A largely helical surface that mixes carboxylates, amides and tyrosine rings poses a chemical problem: a binder must cover the rings while compensating polar groups for the water they lose. Here that surface belonged to a toxin from Hyphomicrobiales, and the binder was a nanobody.

Target sequence: MRNFFLSIDAETDIQDIYIFSEEKWGEQQAQTYVYDLYEAFNTIGDNPRMGRLRRELGDGIRSLPHGSHVVFFMEWQGETAIMRVLHKSRDYEELFETYNPAPSIKSSKYGK

Starting nanobody: QLQLVESGGGLVQPGGSLRLSCEASGSISGIYVMAWYRQAPGKQRELVAWIGRLDIILYADSVKGRFTISRDNAKNTVYLQMNSLRPEDTAIYYCAANDNFNIRGADHWGKGTPVTVSS

A model of the two together, with the target as the first chain:
């Protein structure tokens, strides 16, 4: 099995995407979009150096666009952590200026 | 360690209904996902329904609107309600569990429960 996992923040991002998409386009479209997101996570897990290195956002942070969103990920202890899934219109520099992913990664990886 | 036990399969006429159950026991901590897969003779095993930790639910296109996955967290049991069954739904149905959010396969599998839809 491939070694990727979602941070707690990423899980919440995906849940928000699902709820928004379901409300706007209906259940089938929301399910298809989220299914395709999880397929993208598998692809990232297979090739953790894909996408764009985003030094301006923090050490080791990479991004890959997916539909209306961008997937942010990094290597964490030999595995690939999906950190956030954010809409393309967001101001990433402002958001990541004070963002520390470690608590969200640790909570997801080691239980709770 | 982790055991998955399916029940509820059988023979049913087209248009009928079945309800599958899968009880998880043993080492269940760290299980984020439970799912149903099926395998018809001569075909690859395919995802049927998938339910994640935050209640995100995914269905294969071929079963949308006819099948419903649900979960009873107190019993560590997932259910698959199968309505309006068709002959092409004939397969061995497997309960599956993952300790991540992977949809291409599973870490743990039940023995499977056969479902036959035939007139």

All structures and outcomes were computed, not measured. Each candidate was compared with the reference, the best design so far. Numbering runs sequentially along each chain, not by an antibody scheme.

## Candidate 1: L58I

L58I altered CDR2, the second binding loop, in a starting design with no reliable pose. The mutation was expected to hurt. The candidate could not be placed reliably either, so contacts offered no explanation.

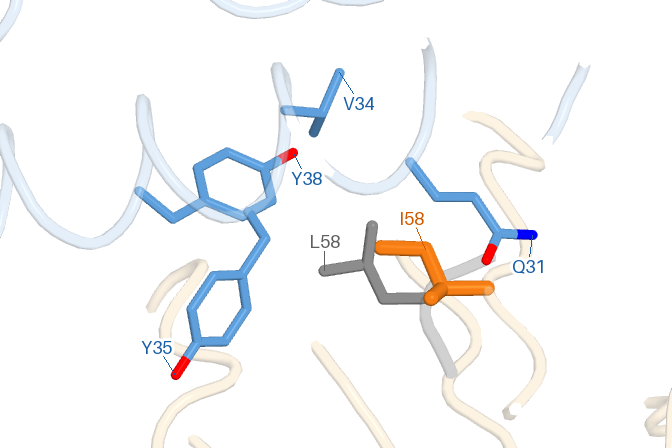
L58I with target Gln31, Val34, Tyr35 and Tyr38 (old side chain gray, new orange, target blue). Only one of the repeated predictions is pictured each time, with dashes for its possible hydrogen bonds; a bond that most other predictions lack is treated as absent in the text.

## Candidate 2: W50S and I56W

W50S removed an aromatic side chain from CDR2 and I56W added one, both at positions with unknown contacts. The pair was inferior by the score. The pose stayed uncertain, as did the cause.

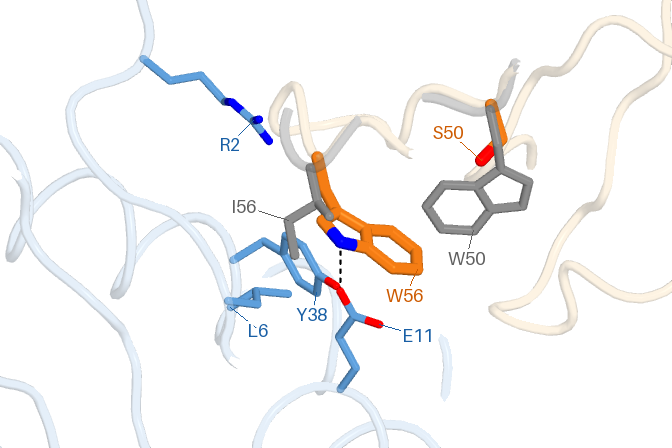
I56W and W50S with target Arg2, Leu6, Glu11 and Tyr38, the old binder overlaid on the new pose.

## Candidate 3: Y59N and A106L

Y59N in CDR2 accompanied A106L in CDR3, again without known partners. Binding was predicted to weaken. No dependable structure emerged to suggest why, and the start remained the reference.

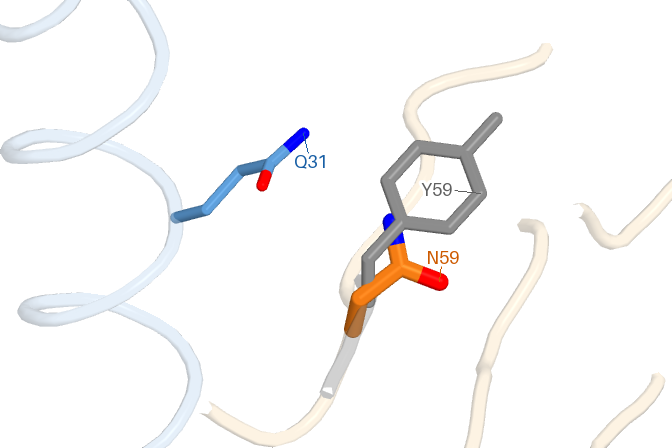
Y59N beside target Gln31.

## Candidate 4: I56V and F101Y

I56V shortened a CDR2 side chain, and F101Y added a hydroxyl in CDR3; neither old residue had assignable contacts. Together they were predicted to strengthen binding, and both entered the reference.

A credible pose now appeared. Binder Val56 rested on target Tyr18, while binder Tyr101 lay against target Leu6, Glu11 and Tyr38 and hydrogen-bonded to Glu11. The hydroxyl may have helped anchor the loop, although neither mutation was tested alone.

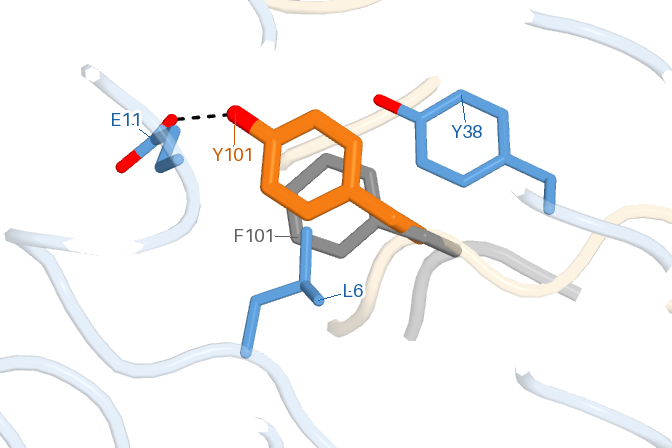
F101Y with target Leu6, Glu11 and Tyr38.

## Candidate 5: I57F

I57F replaced a CDR2 isoleucine whose backbone hydrogen-bonded to target Gln31. This candidate was far inferior by the score, and its pose was unresolved. Phenylalanine retains the same backbone groups, so isoleucine's branched shape may have helped position them.

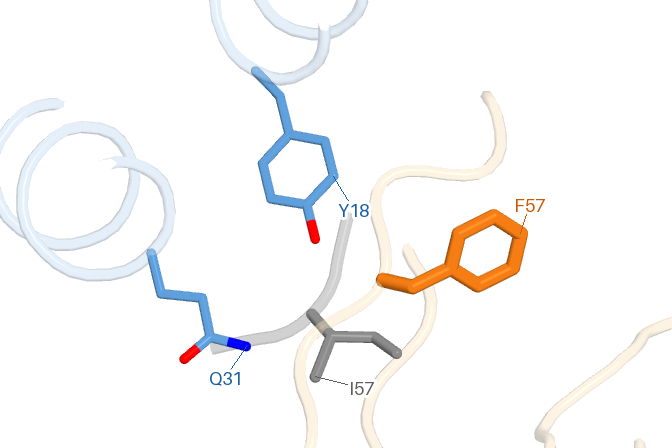
I57F with target Tyr18 and Gln31.

## Candidate 6: L58S and Y101M

L58S removed a leucine nestled against target Gln31, Val34, Tyr35 and Tyr38, while Y101M replaced the tyrosine bonded to target Glu11. The pair was expected to hurt greatly. No reliable pose remained, plausibly because nonpolar packing and a hydrogen bond were sacrificed together.

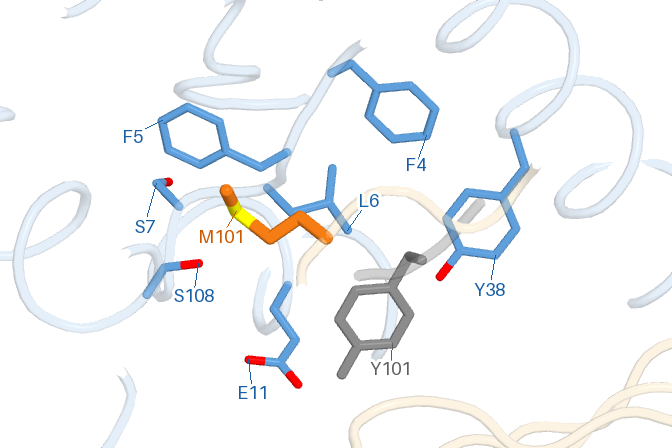
Y101M overlaid on the earlier pose, with target residues including Leu6, Glu11 and Tyr38.

## Candidate 7: N100Q and D107P

In CDR3, N100Q lengthened an asparagine that touched target Arg2 and bonded to the backbone of target Phe4. D107P replaced an aspartate that grazed target Met1. Predicted binding weakened sharply, and the placement became uncertain. Proline may have distorted the loop, or the longer amide may have fitted poorly.

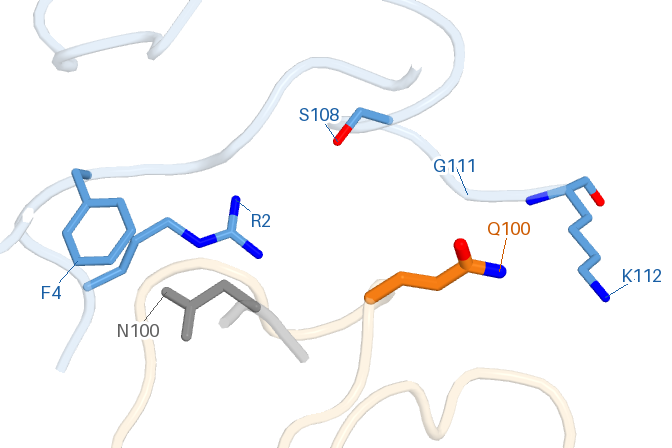
N100Q overlaid on the earlier pose, with target residues including Arg2 and Phe4.

## Candidate 8: I57E

I57E put a charge where the binder's backbone met target Gln31. The mutation was expected to hurt badly, and it left no trustworthy pose. As with phenylalanine, losing isoleucine's shape may have unsettled the backbone.

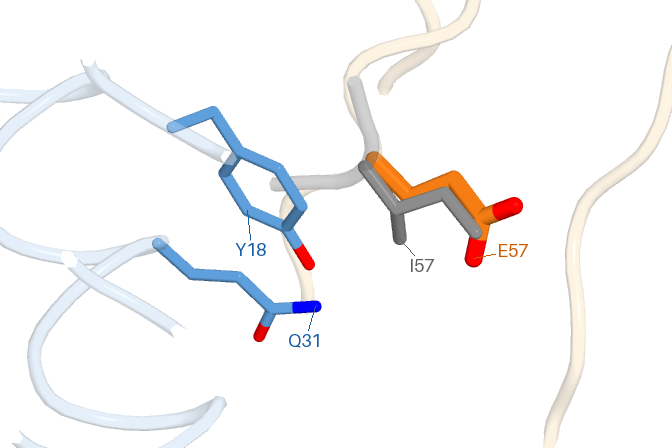
I57E with target Tyr18 and Gln31.

## Candidate 9: R104L

R104L replaced a CDR3 arginine that formed salt bridges with target Glu39 and Asp46 and leaned on Asn42. The result was far inferior by the score, with no settled pose. Leucine cannot pair with either carboxylate, which probably explained the loss.

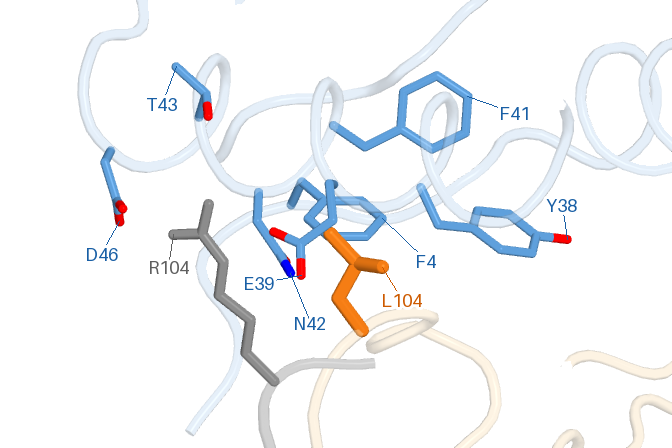
R104L overlaid on the earlier pose, with target residues including Glu39, Asn42 and Asp46.

## Candidate 10: L54V and V56M

L54V shortened a CDR2 leucine that touched target Glu11 and Gln15 and bonded to the latter through its backbone. V56M lengthened the valine on target Tyr18. Much weaker binding was predicted. The pose became unreliable, perhaps because this stretch needed closely fitting side chains, though either mutation could have been responsible.

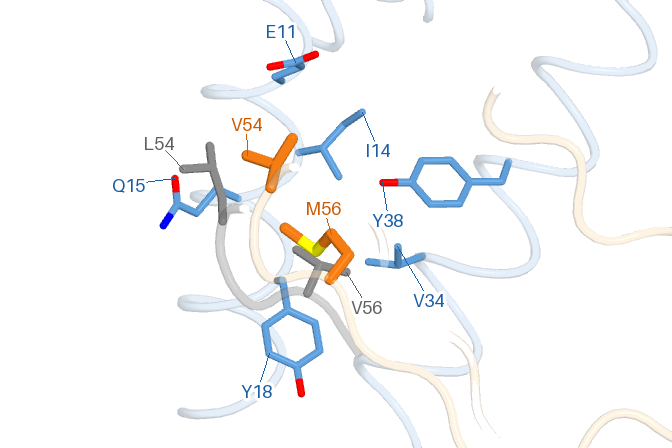
V56M and L54V with target residues including Glu11, Gln15 and Tyr18.

## Candidate 11: Y32K

Y32K replaced a CDR1 tyrosine that hydrogen-bonded to the backbone of target Ser108. The mutation was expected to help and was carried forward.

Lysine kept that bond, added another to the serine's side chain, and formed a salt bridge with target Glu11. Charge pairing likely outweighed the loss of the bond between binder Asn100 and target Phe4.

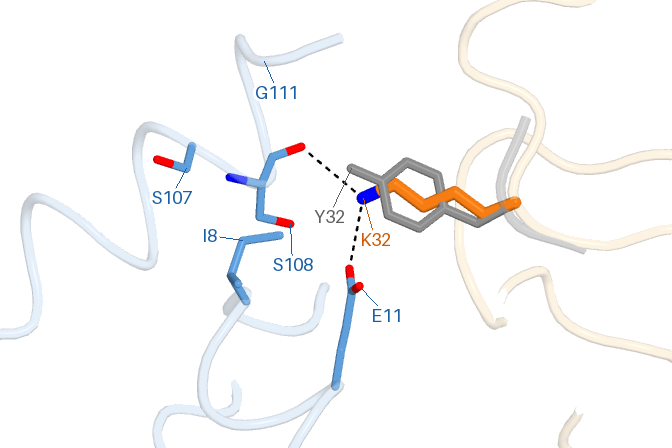
Y32K with target residues including Glu11 and Ser108.

## Candidate 12: G52T and Y59D

In CDR2, G52T replaced a glycine with no persistent target contact, and Y59D replaced a tyrosine resting on target Gln31. Far superior by the score, this candidate became the reference.

Binder Thr52 only brushed target Tyr38. Binder Asp59 hydrogen-bonded to target Gln31 through both backbone and side chain, despite the nearby negative charge of target Glu27. The binder's framework Lys64 switched its hydrogen bond from target Thr32 to Gln31, and binder Val56 reached target Gln15. Binder Leu47 and Asn100 lost their packing against target Tyr35 and Arg2, respectively. The richer bonding may have driven the gain, but threonine could also have stiffened the loop.

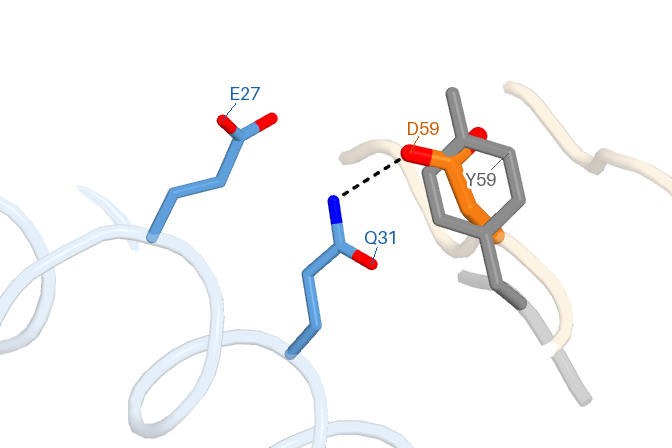
Y59D with target Glu27 and Gln31.

## Candidate 13: D59P

D59P removed the aspartate that sat near target Glu27 and bonded to Gln31. It was predicted to weaken binding. Proline merely rested against that glutamine, which also lost its bond to binder Lys64. The hydrogen bonds apparently mattered more than relief from charge repulsion.

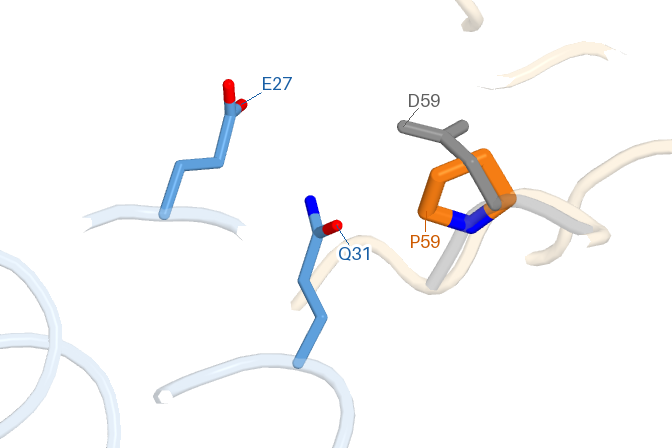
D59P with target Glu27 and Gln31.

## Candidate 14: K32Q and Y101N

K32Q and Y101N turned two partners of target Glu11 into amides. The combination was expected to hurt considerably.

Binder Gln32 bonded to target Ser108 and the backbone of Leu6, while binder Asn101 touched target Phe4, Leu6 and Tyr38. Binder Arg53 also gained bonds to target Ser108. Neither new residue engaged the glutamate, and these substitute contacts seemingly could not compensate.

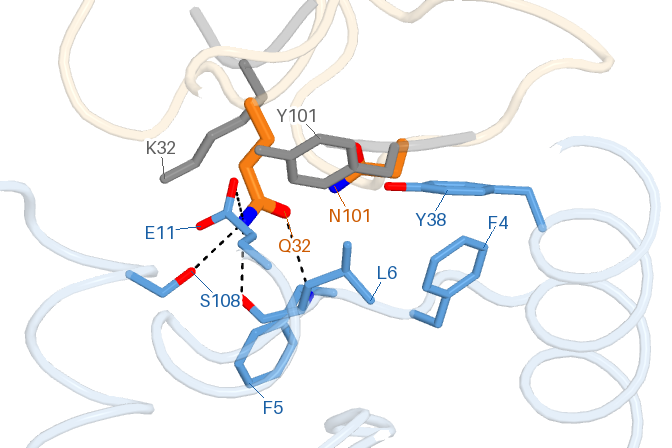
Y101N and K32Q with target residues including Leu6, Glu11, Tyr38 and Ser108.

## Candidate 15: I57P and L58I

I57P changed a residue whose backbone now bonded to target Tyr18 and Gln31, and L58I reshaped the leucine against target Gln31, Tyr35 and Tyr38. The candidate was inferior by the score.

Proline, which lacks a backbone NH, touched both partners without hydrogen-bonding, and isoleucine missed target Tyr38. The binder also lost its Lys32 salt bridge and an Asp59 hydrogen bond, although the repulsion from target Glu27 eased. A local change may thus have shifted the wider interface.

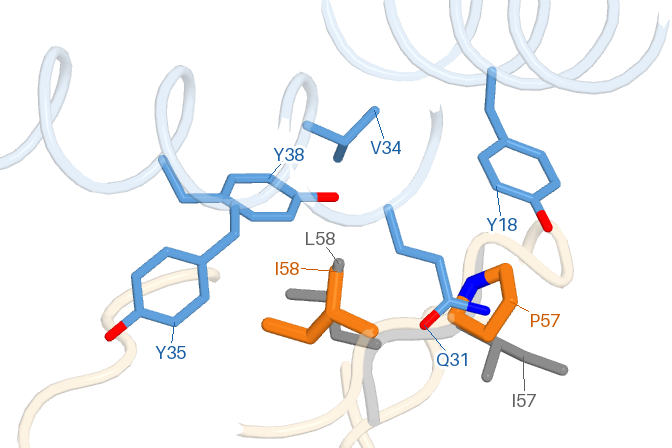
L58I and I57P with target residues including Tyr18, Gln31, Tyr35 and Tyr38.

## Candidate 16: K32H and L58F

K32H replaced the lysine paired with target Glu11, and L58F enlarged the leucine touching target Gln31, Tyr35 and Tyr38. Weaker binding was predicted.

Histidine contacted target Ser108 but formed no salt bridge, phenylalanine missed target Tyr38, and binder Ile57 lost its bond to target Gln31. These losses probably outweighed new packing of binder Trp50 and Val56 against target Tyr35 and Val34, respectively.

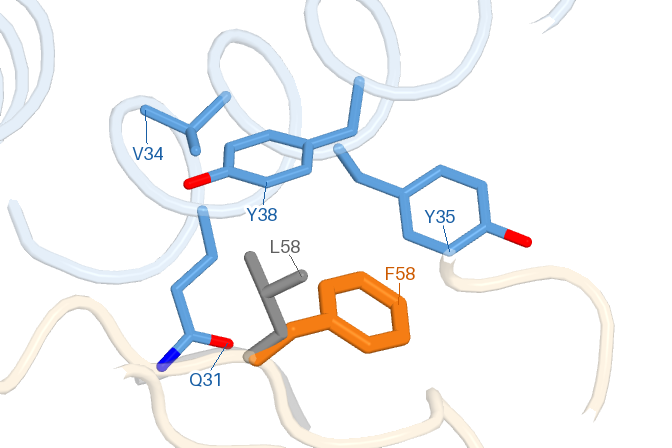
L58F with target Gln31, Val34, Tyr35 and Tyr38.

## Candidate 17: R53N and Y101M

R53N replaced a CDR2 arginine salt-bridged to target Glu11, and Y101M removed the hydroxyl bonded to the same glutamate. The pair was far inferior by the score.

Asparagine found no lasting partner, methionine kept the packing without the hydrogen bond, and binder Leu58 lost contact with target Tyr38. Nonpolar contact alone appeared a poor match for the carboxylate.

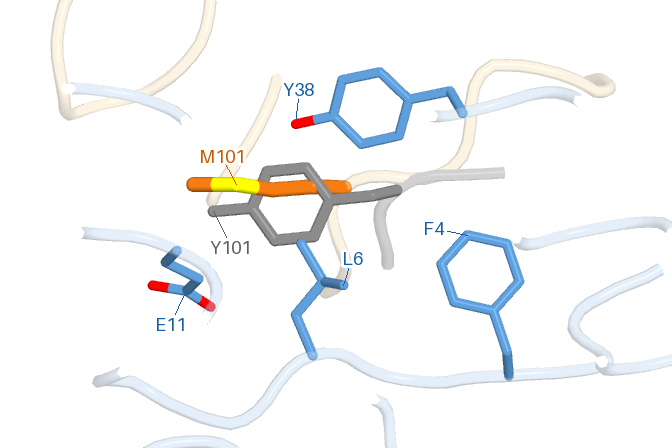
Y101M with target Phe4, Leu6, Glu11 and Tyr38.

## Candidate 18: R53N

R53N alone removed the arginine paired with target Glu11. It was expected to hurt, though less than the preceding pair. Asparagine again made no steady contact, and binder Lys64 lost its bond to target Gln31. The comparison suggested that the salt bridge and binder Tyr101 each contributed.

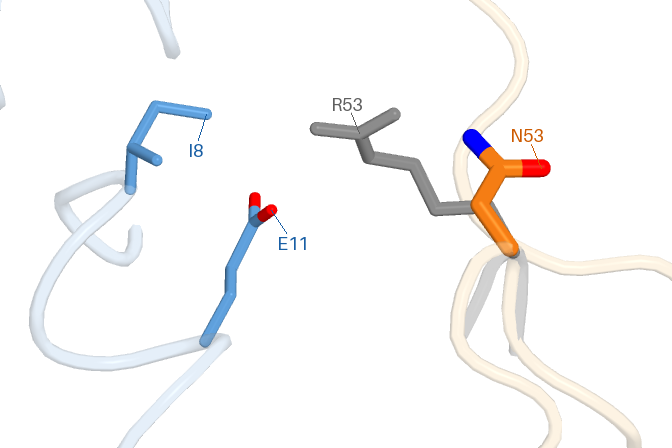
R53N with target Ile8 and Glu11.

## The final design

Candidate 12 was the best overall. It carried Y32K, G52T, I56V, Y59D and F101Y and was far superior to the start by the score.

Final sequence: QLQLVESGGGLVQPGGSLRLSCEASGSISGIKVMAWYRQAPGKQRELVAWITRLDVILDADSVKGRFTISRDNAKNTVYLQMNSLRPEDTAIYYCAANDNYNIRGADHWGKGTPVTVSS

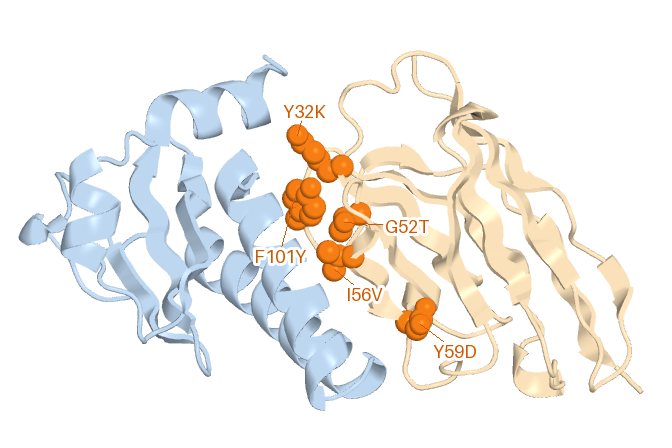
The final complex, with the target pale blue, the binder pale orange and side chains differing from the start as orange spheres.

The predictions favored positive charges and hydrogen-bond donors facing the target's acids: binder Lys32, Arg53 and Tyr101 around target Glu11, and binder Arg104 against target Glu39 and Asp46. Target Gln31 was best served by hydrogen bonds from binder Asp59, Lys64 and the Ile57 backbone. Nonpolar packing completed the modelled interface, with binder Leu54 on target Glu11 and Gln15, and binder Trp50, Val56, Leu58 and Ile103 covering the target's tyrosines.

The predictions disfavored removing those positive charges or the binder's Tyr101 hydroxyl, replacing its Ile57 or Leu58, and placing proline where its backbone hydrogen-bonded to the target.